# Editing a minibinder against a YCII-related domain

Our target was a bacterial YCII-related domain-containing protein.

Target sequence: MSNYAFAYYGEPKFESPEEGAKYHAKWKAWVGGLGDALVNPGTPLGKPKTVSSGGVSDDGGSNRLTGFSIVKADSMDAALDMAKGCPHLEHGTVDVAEVMEMGV

Starting binder sequence: SPLALFGEFDEYYSKGDLEEAKKVYKKIAEAPIDELDFVQFYAEAGPEVGEDKEEYRKRLEKAKKEFPDSPFFQRQLPFLERRLQ

Folding the sequences together gives this model.
């Protein structure tokens, strides 16, 4: 088993309270289904800033980093299957990467 | 219900109506939410509407008393407390 980082890009947009409530219910069900595999459900992220050799900018673009999670899975394919079920895909993308354990 | 409040928050926030979203956020703080709702929505929504850290601290202390035996909540607690730094 390894840890996998899920990085969420894109901001959900809702036209009614009902859409928001349905989306939240799907998230809660997905998180519950992951159970113990969800190592870190993430921390709230404010609006990001981008740092480059050219300086600091507020421009994250339309595909902004909006959250992250850490899951444990038996393989990359298993982690991808978990991510395919994520309700965030209705509004954006989820990047999946193995957390490499490097000697410290 | 907590679901209705989450829906109201999400709508106002997605339309950019941060003042109304913040009013709903305060109502959520008083609602009977569970530990998944606290971690996955309440704590994530606060920074988006410029929450008052003292109000967050008080609500977090209440949540500690509400979920003392939740392994999920206890695992998240260090992350939730870092926001007070």

Every structure and binding outcome here was predicted by computation, not measured.

## Leu3→Arg and Glu11→Ala

Leu3→Arg and Glu11→Ala in the binder gave a mutant predicted to bind less well than its parent, the starting design. Both edits lay in helix 1, one adding a positive charge and the other removing a negative one. Neither design could be placed reliably on the target, so we had no contacts to explain the decline. The parent stayed.

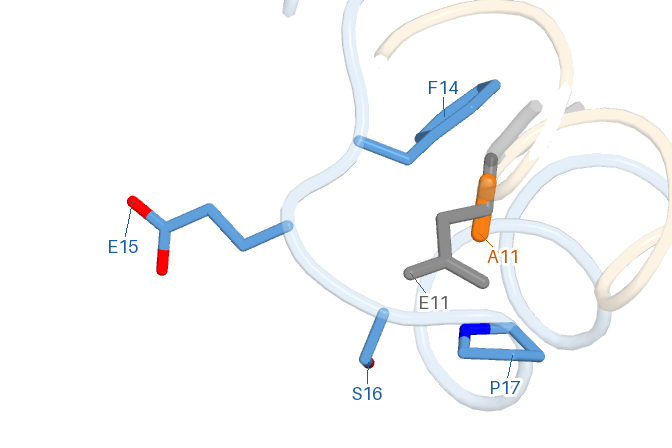
Glu11→Ala is shown with the old side chain in gray, the new one in orange, and target residues Phe14, Glu15, Ser16 and Pro17 in blue. Dashes in these pictures mark polar contacts in a single prediction; only those that persist from model to model count as bonds in the text.

## Phe6→Ile and Asp37→Lys

With Phe6→Ile and Asp37→Lys, what we got was a decline in predicted binding. Helix 1 traded an aromatic ring for a branched side chain, and a charge on helix 3 was reversed. With no trustworthy model of the complex, the cause remained open, and neither edit was kept.

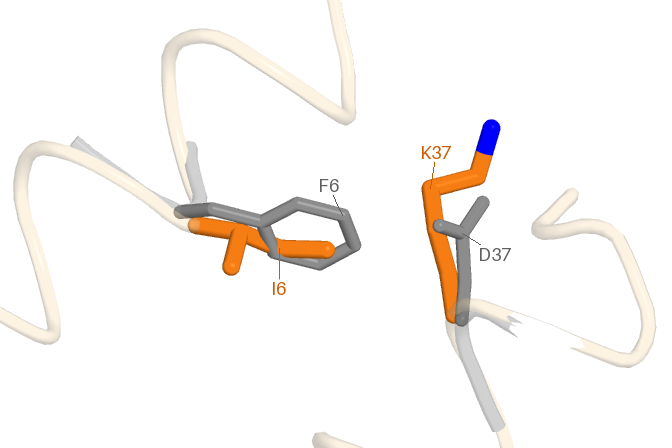
Asp37→Lys and Phe6→Ile, with the old binder laid onto the new pose.

## Asp10→Tyr and Glu11→Tyr

The verdict on Asp10→Tyr and Glu11→Tyr was greatly improved predicted binding. Two acids on helix 1 had become aromatic, and the binder now took up a well-defined position. Its Tyr10 rested against the target's Phe14 and His24 and hydrogen-bonded to that histidine. Its Tyr11 lay along the target's Phe14, Glu15, Ser16 and Pro17, where a loop ran into a helix.

Why might that help? Broad rings can cover phenylalanine and proline surfaces, whereas carboxylates are costly to bury, and an acid might also have been repelled by the target's Glu15. We could not divide the credit, and both tyrosines went into the new parent.

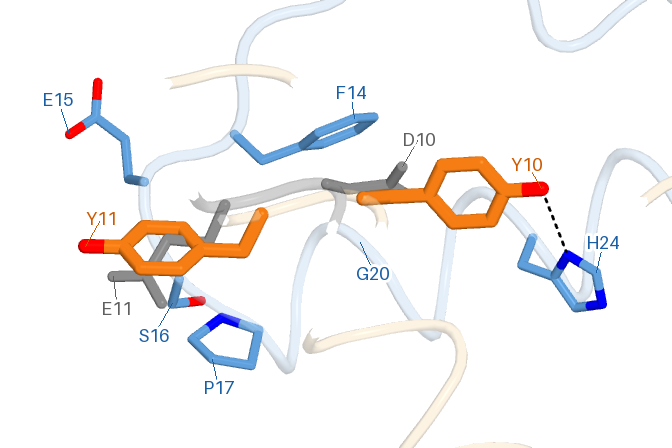
Asp10→Tyr and Glu11→Tyr, with target residues Phe14 through Pro17, Gly20 and His24.

## Phe6→Leu and Leu36→Ile

When Phe6→Leu and Leu36→Ile were introduced into the parent, modelled binding was sharply weakened. The binder's Phe6, on helix 1, had leaned on the target's His24, and its Leu36, on helix 3, on the target's Lys28 and Gly32. The mutant had no dependable placement and was dropped. Both replacements were still hydrophobic, which suggested that shape mattered at one site or both.

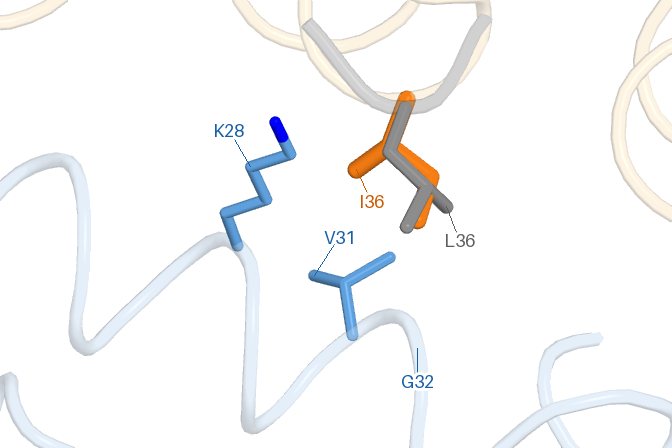
Leu36→Ile near target residues Lys28, Val31 and Gly32, with the mutant laid onto the parent's pose.

## Gly7→Ala and Gln40→Ile

Given Gly7→Ala and Gln40→Ile, the mutant was expected to fall short of the parent in binding. On helix 1, Gly7 had grazed the target's Pro17, Gly20 and Ala21, while alanine pressed against Pro17. On helix 3, Gln40 had contacted the target's His24 and Trp27 and hydrogen-bonded to the backbone of Lys28. Isoleucine gave up that bond but extended the packing to the target's Lys28 and Val31.

So we saw more packing and a poorer result. The added methyl might have crowded a close approach, or the lost bond might have mattered, but this pair could not tell us. The parent stayed.

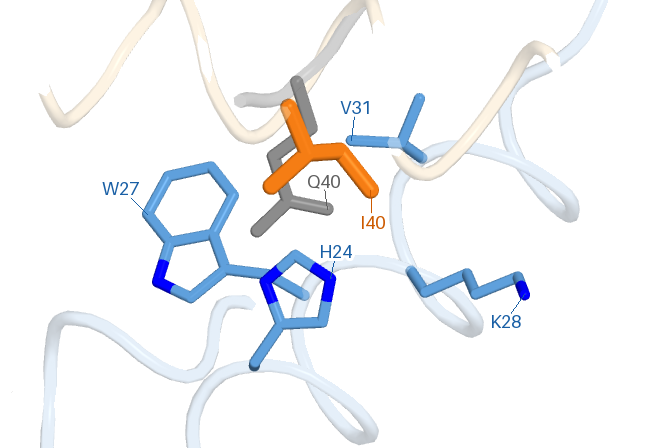
Gln40→Ile among target residues His24, Trp27, Lys28 and Val31.

## Leu3→Glu and Ala45→Phe

Leu3→Glu and Ala45→Phe left predicted binding about on par with the parent's. Leu3 had sat against the target's Ala21, which glutamate only brushed. In a binder loop, Ala45 had just reached the target's Pro44, and the larger phenylalanine found no lasting partner. The binder's Gln40 also lost its packing against the target's His24. These losses were apparently tolerable, but the edits were not carried forward.

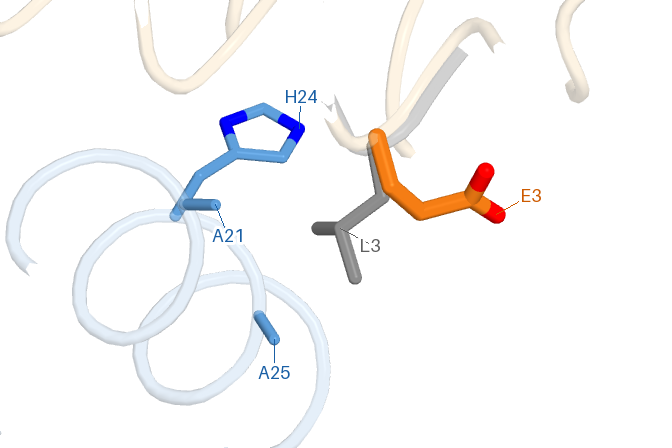
Leu3→Glu beside target residues Ala21, His24 and Ala25.

## Asp37→Met and Glu44→Ala

Introducing Asp37→Met and Glu44→Ala brought a steep decline in computed binding. The binder's Asp37 had hydrogen-bonded to the target's His24 and lain against Lys28, forming a salt bridge. Glu44, in a binder loop, had merely skimmed the target's Pro44. The mutant could not be docked with confidence and was discarded. Methionine cannot reproduce a carboxylate's polar interactions, so position 37 was the likelier cause, though it was not tested alone.

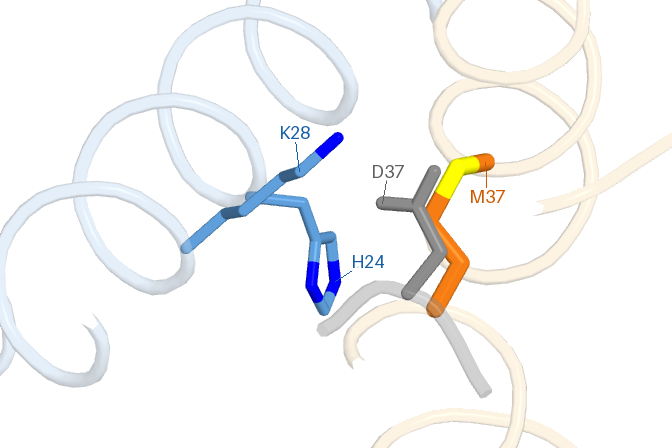
Asp37→Met with target residues His24 and Lys28.

## Tyr11→Phe and Ser14→Thr

For Tyr11→Phe and Ser14→Thr, the predicted verdict was reduced binding. The local contacts of helix 1 did not explain it: Phe11 covered the same target residues as tyrosine, and Thr14 kept serine's contact with the target's Phe14 while adding Pro12. Over on helix 3, however, Gln40 lost its packing against the target's Trp27 and its bond to the Lys28 backbone. Perhaps the binder had shifted as a whole. Neither edit was retained.

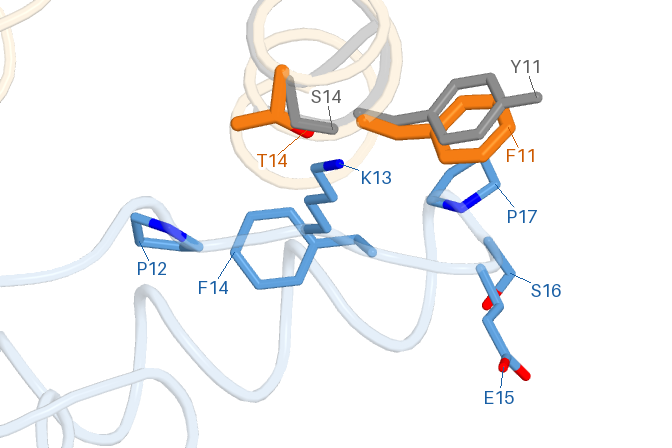
Tyr11→Phe and Ser14→Thr along target residues Pro12 through Pro17.

## Phe6→Leu and Ile33→Leu

When Phe6→Leu and Ile33→Leu entered the parent, predicted binding was greatly weakened. Ile33, in a binder loop, had made no consistent contact with the target, whereas Phe6 had met the target's His24. The mutant's position became uncertain, and it was set aside. Suspicion fell on the missing ring, although the loop edit could have disturbed the binder's own structure.

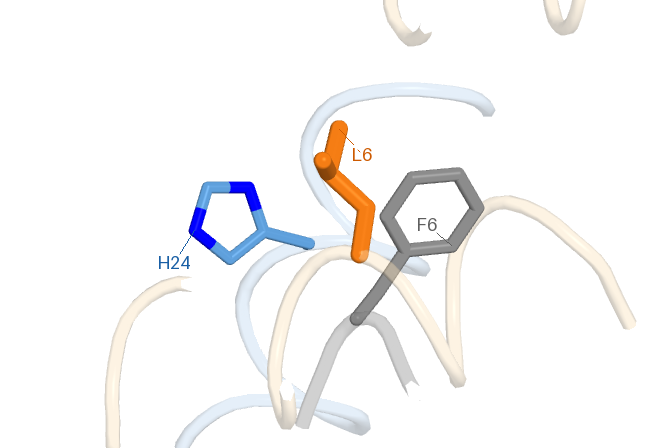
Phe6→Leu next to the target's His24.

## Phe6→Asn and Gln76→Leu

Given Phe6→Asn and Gln76→Leu, the mutant was expected to bind far less well than the parent. Gln76, on binder helix 5, had hydrogen-bonded to the backbone of the target's Leu38 and rested on Pro41. A leucine side chain cannot make that bond, and a small, polar asparagine was an unlikely substitute for the ring against the target's His24. Either loss could have explained why no reliable complex emerged. The parent stayed.

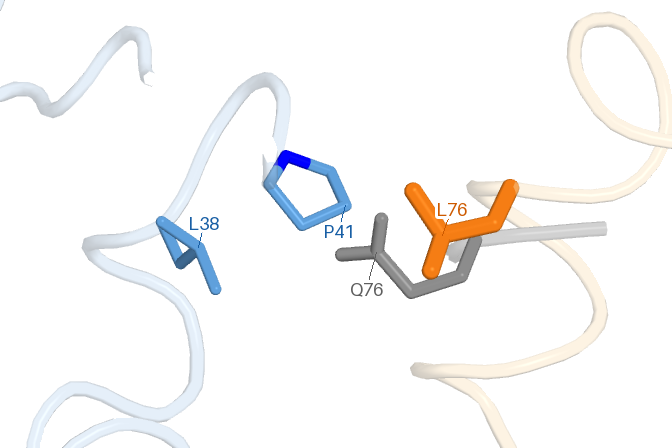
Gln76→Leu with target residues Leu38 and Pro41.

## Gly7→Asp and Leu36→Phe

Gly7→Asp and Leu36→Phe made what was predicted to be a much poorer binder. In the parent, both positions had approached glycines on the target's helical surface, with Gly7 near Gly20 and Leu36 against Gly32. Helices can pack closely at glycine, so there may have been little room for a charged group or a bulky ring. The mutant gave no convincing arrangement in which to check this, and it was dropped.

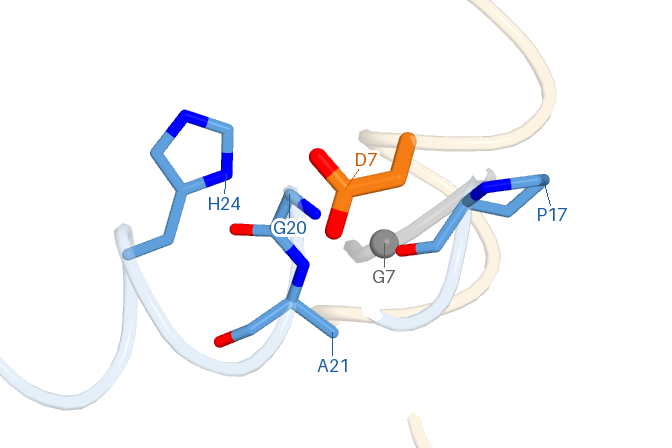
Gly7→Asp facing target residues Pro17, Gly20, Ala21 and His24.

## Phe6→Leu and Glu48→Met

With Phe6→Leu and Glu48→Met, we got a decline in modelled binding. Here Leu6 still reached the target's His24, while binder loop position 48 exchanged glancing contacts with the target's Leu45 and Gly46 for one with Pro44. But the binder's Tyr10 and Asp37 both lost their hydrogen bonds to His24, and its Phe79 came away from the target's Val39.

One reading, consistent with every replacement of Phe6, was that the ring helped organize the contacts around that histidine. The parent was kept.

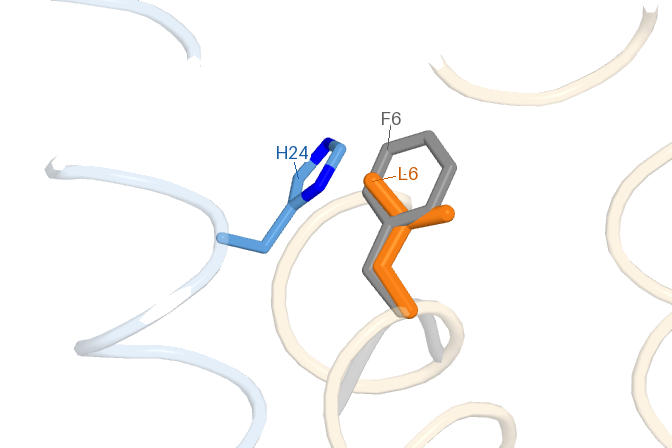
Phe6→Leu and the target's His24.

## Tyr11→Asn and Ala45→Met

The computed verdict on Tyr11→Asn and Ala45→Met was severely reduced binding. Tyr11 had spanned the target from Phe14 to Pro17, while Ala45 had hardly met the target's Pro44. The mutant had no well-defined position and was not kept. Since position 45 had already accepted phenylalanine, the simpler inference was that asparagine was too small and polar to replace the tyrosine.

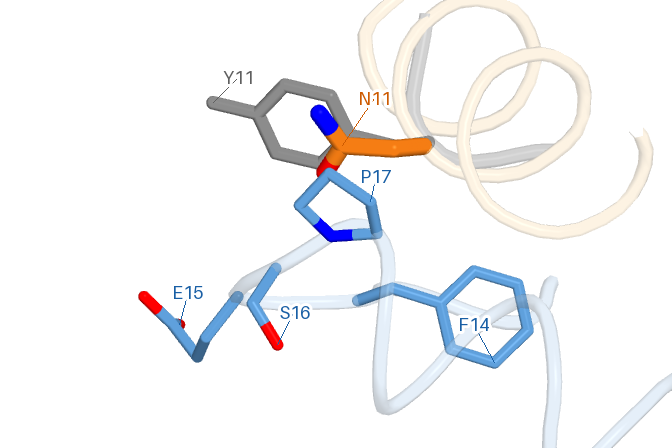
Tyr11→Asn with target residues Phe14, Glu15, Ser16 and Pro17.

## Leu36→Pro and Gln40→Trp

When Leu36→Pro and Gln40→Trp went into the parent, predicted binding fell a long way. The original residues, a turn apart on helix 3, had together engaged the target's His24, Trp27, Lys28 and Gly32. Proline might have distorted the helix or lost leucine's packing, and tryptophan might have been too large. The modelled complex was too uncertain to say, and both edits were discarded.

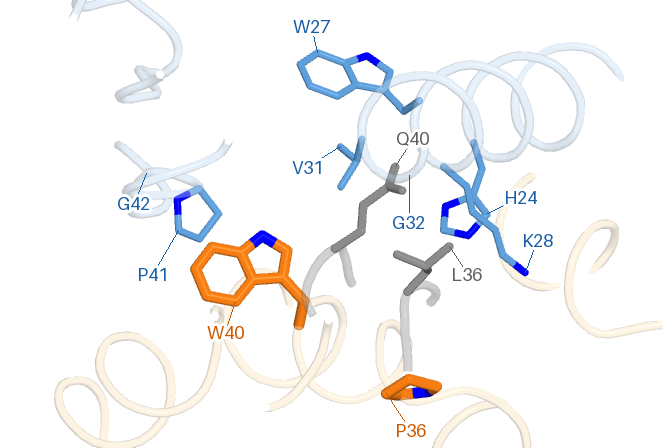
Leu36→Pro and Gln40→Trp laid onto the parent's pose, with target residues including His24, Trp27, Lys28, Val31 and Gly32.

## Leu3→Asp and Gln40→Ile

Given Leu3→Asp and Gln40→Ile, the mutant was expected to surpass the parent in binding. Asp3 kept only a faint version of leucine's contact with the target's Ala21. Ile40 again traded the backbone hydrogen bond for packing across the target's His24, Trp27, Lys28 and Val31.

Those rings, the lysine's carbon chain and the valine plausibly suited a hydrophobic partner. That cast suspicion on Gly7→Ala in the earlier pairing, although Gln40→Ile was never tried alone. This mutant became the parent.

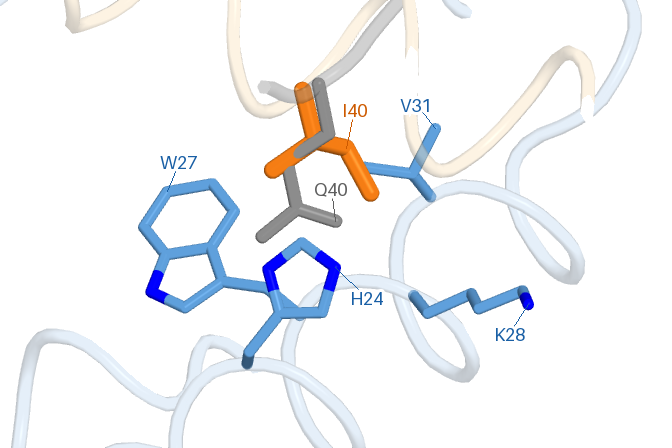
Gln40→Ile with target residues His24, Trp27, Lys28 and Val31.

## Asp3→Leu and Glu44→Pro

Asp3→Leu and Glu44→Pro produced a mutant predicted to bind better than its parent. The restored leucine nestled against the target's Ala21 and His24, where aspartate had scarcely reached Ala21. The binder's Pro44, like the glutamate before it, only grazed the target's own Pro44. Elsewhere, the binder's Ser14 gained packing against the target's Lys13, and its Ala43 against the target's Pro41. Better hydrophobic coverage, a stiffer loop or both could have contributed, and both edits were kept.

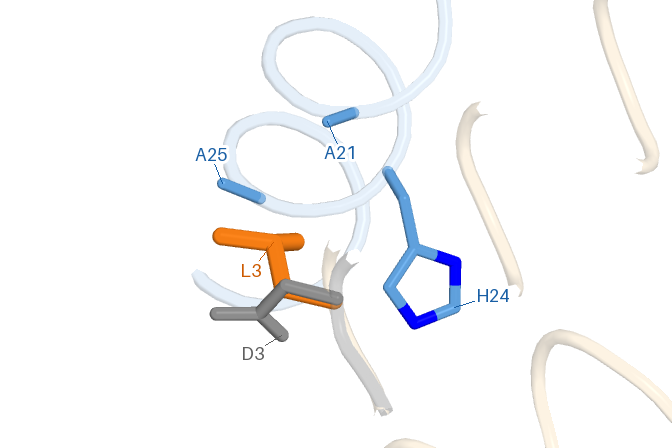
Asp3→Leu beside target residues Ala21, His24 and Ala25.

## Asp10→Tyr, Glu11→Tyr, Gln40→Ile and Glu44→Pro together

That mutant was the best of the series. It differed from the start by these four edits, with a confidently modelled interface and far better predicted binding.

Final binder sequence: SPLALFGEFYYYYSKGDLEEAKKVYKKIAEAPIDELDFVIFYAPAGPEVGEDKEEYRKRLEKAKKEFPDSPFFQRQLPFLERRLQ

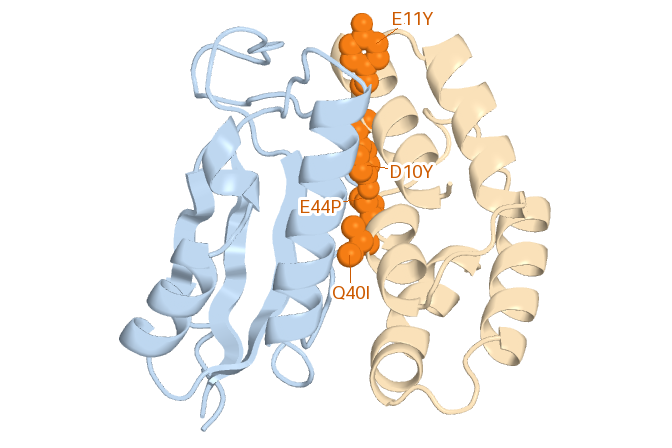
The whole final complex, with the target in pale blue, the binder in pale orange and the side chains that differ from the start as orange spheres.

So what did this target want? Edits always came in pairs, so preferences at single positions remained inferences. On binder helix 1, the predictions favored aromatic rings: Phe6 and Tyr10 around the target's His24, and Tyr11 across its Phe14 to Pro17 stretch. Glycine appeared to suit the close approach at position 7, and leucine suited the more forgiving position 3.

On helix 3, they favored medium-sized hydrophobic side chains, Leu36 and Ile40, alongside an acid, Asp37, that engaged the target's His24 and Lys28. On helix 5, Gln76 supplied a hydrogen bond to the target's Leu38 backbone, Phe72 and Phe79 added nonpolar packing, and Arg75 paired with the target's Asp36. Proline was accommodated at binder loop position 44, while hydrophobic replacements at 45 and 48 showed no benefit.

The predictions argued against shrinking the aromatic side chains of helix 1, enlarging Gly7, reshaping Leu36, putting a very large ring at position 40, or giving up the polar contacts of Asp37 and Gln76.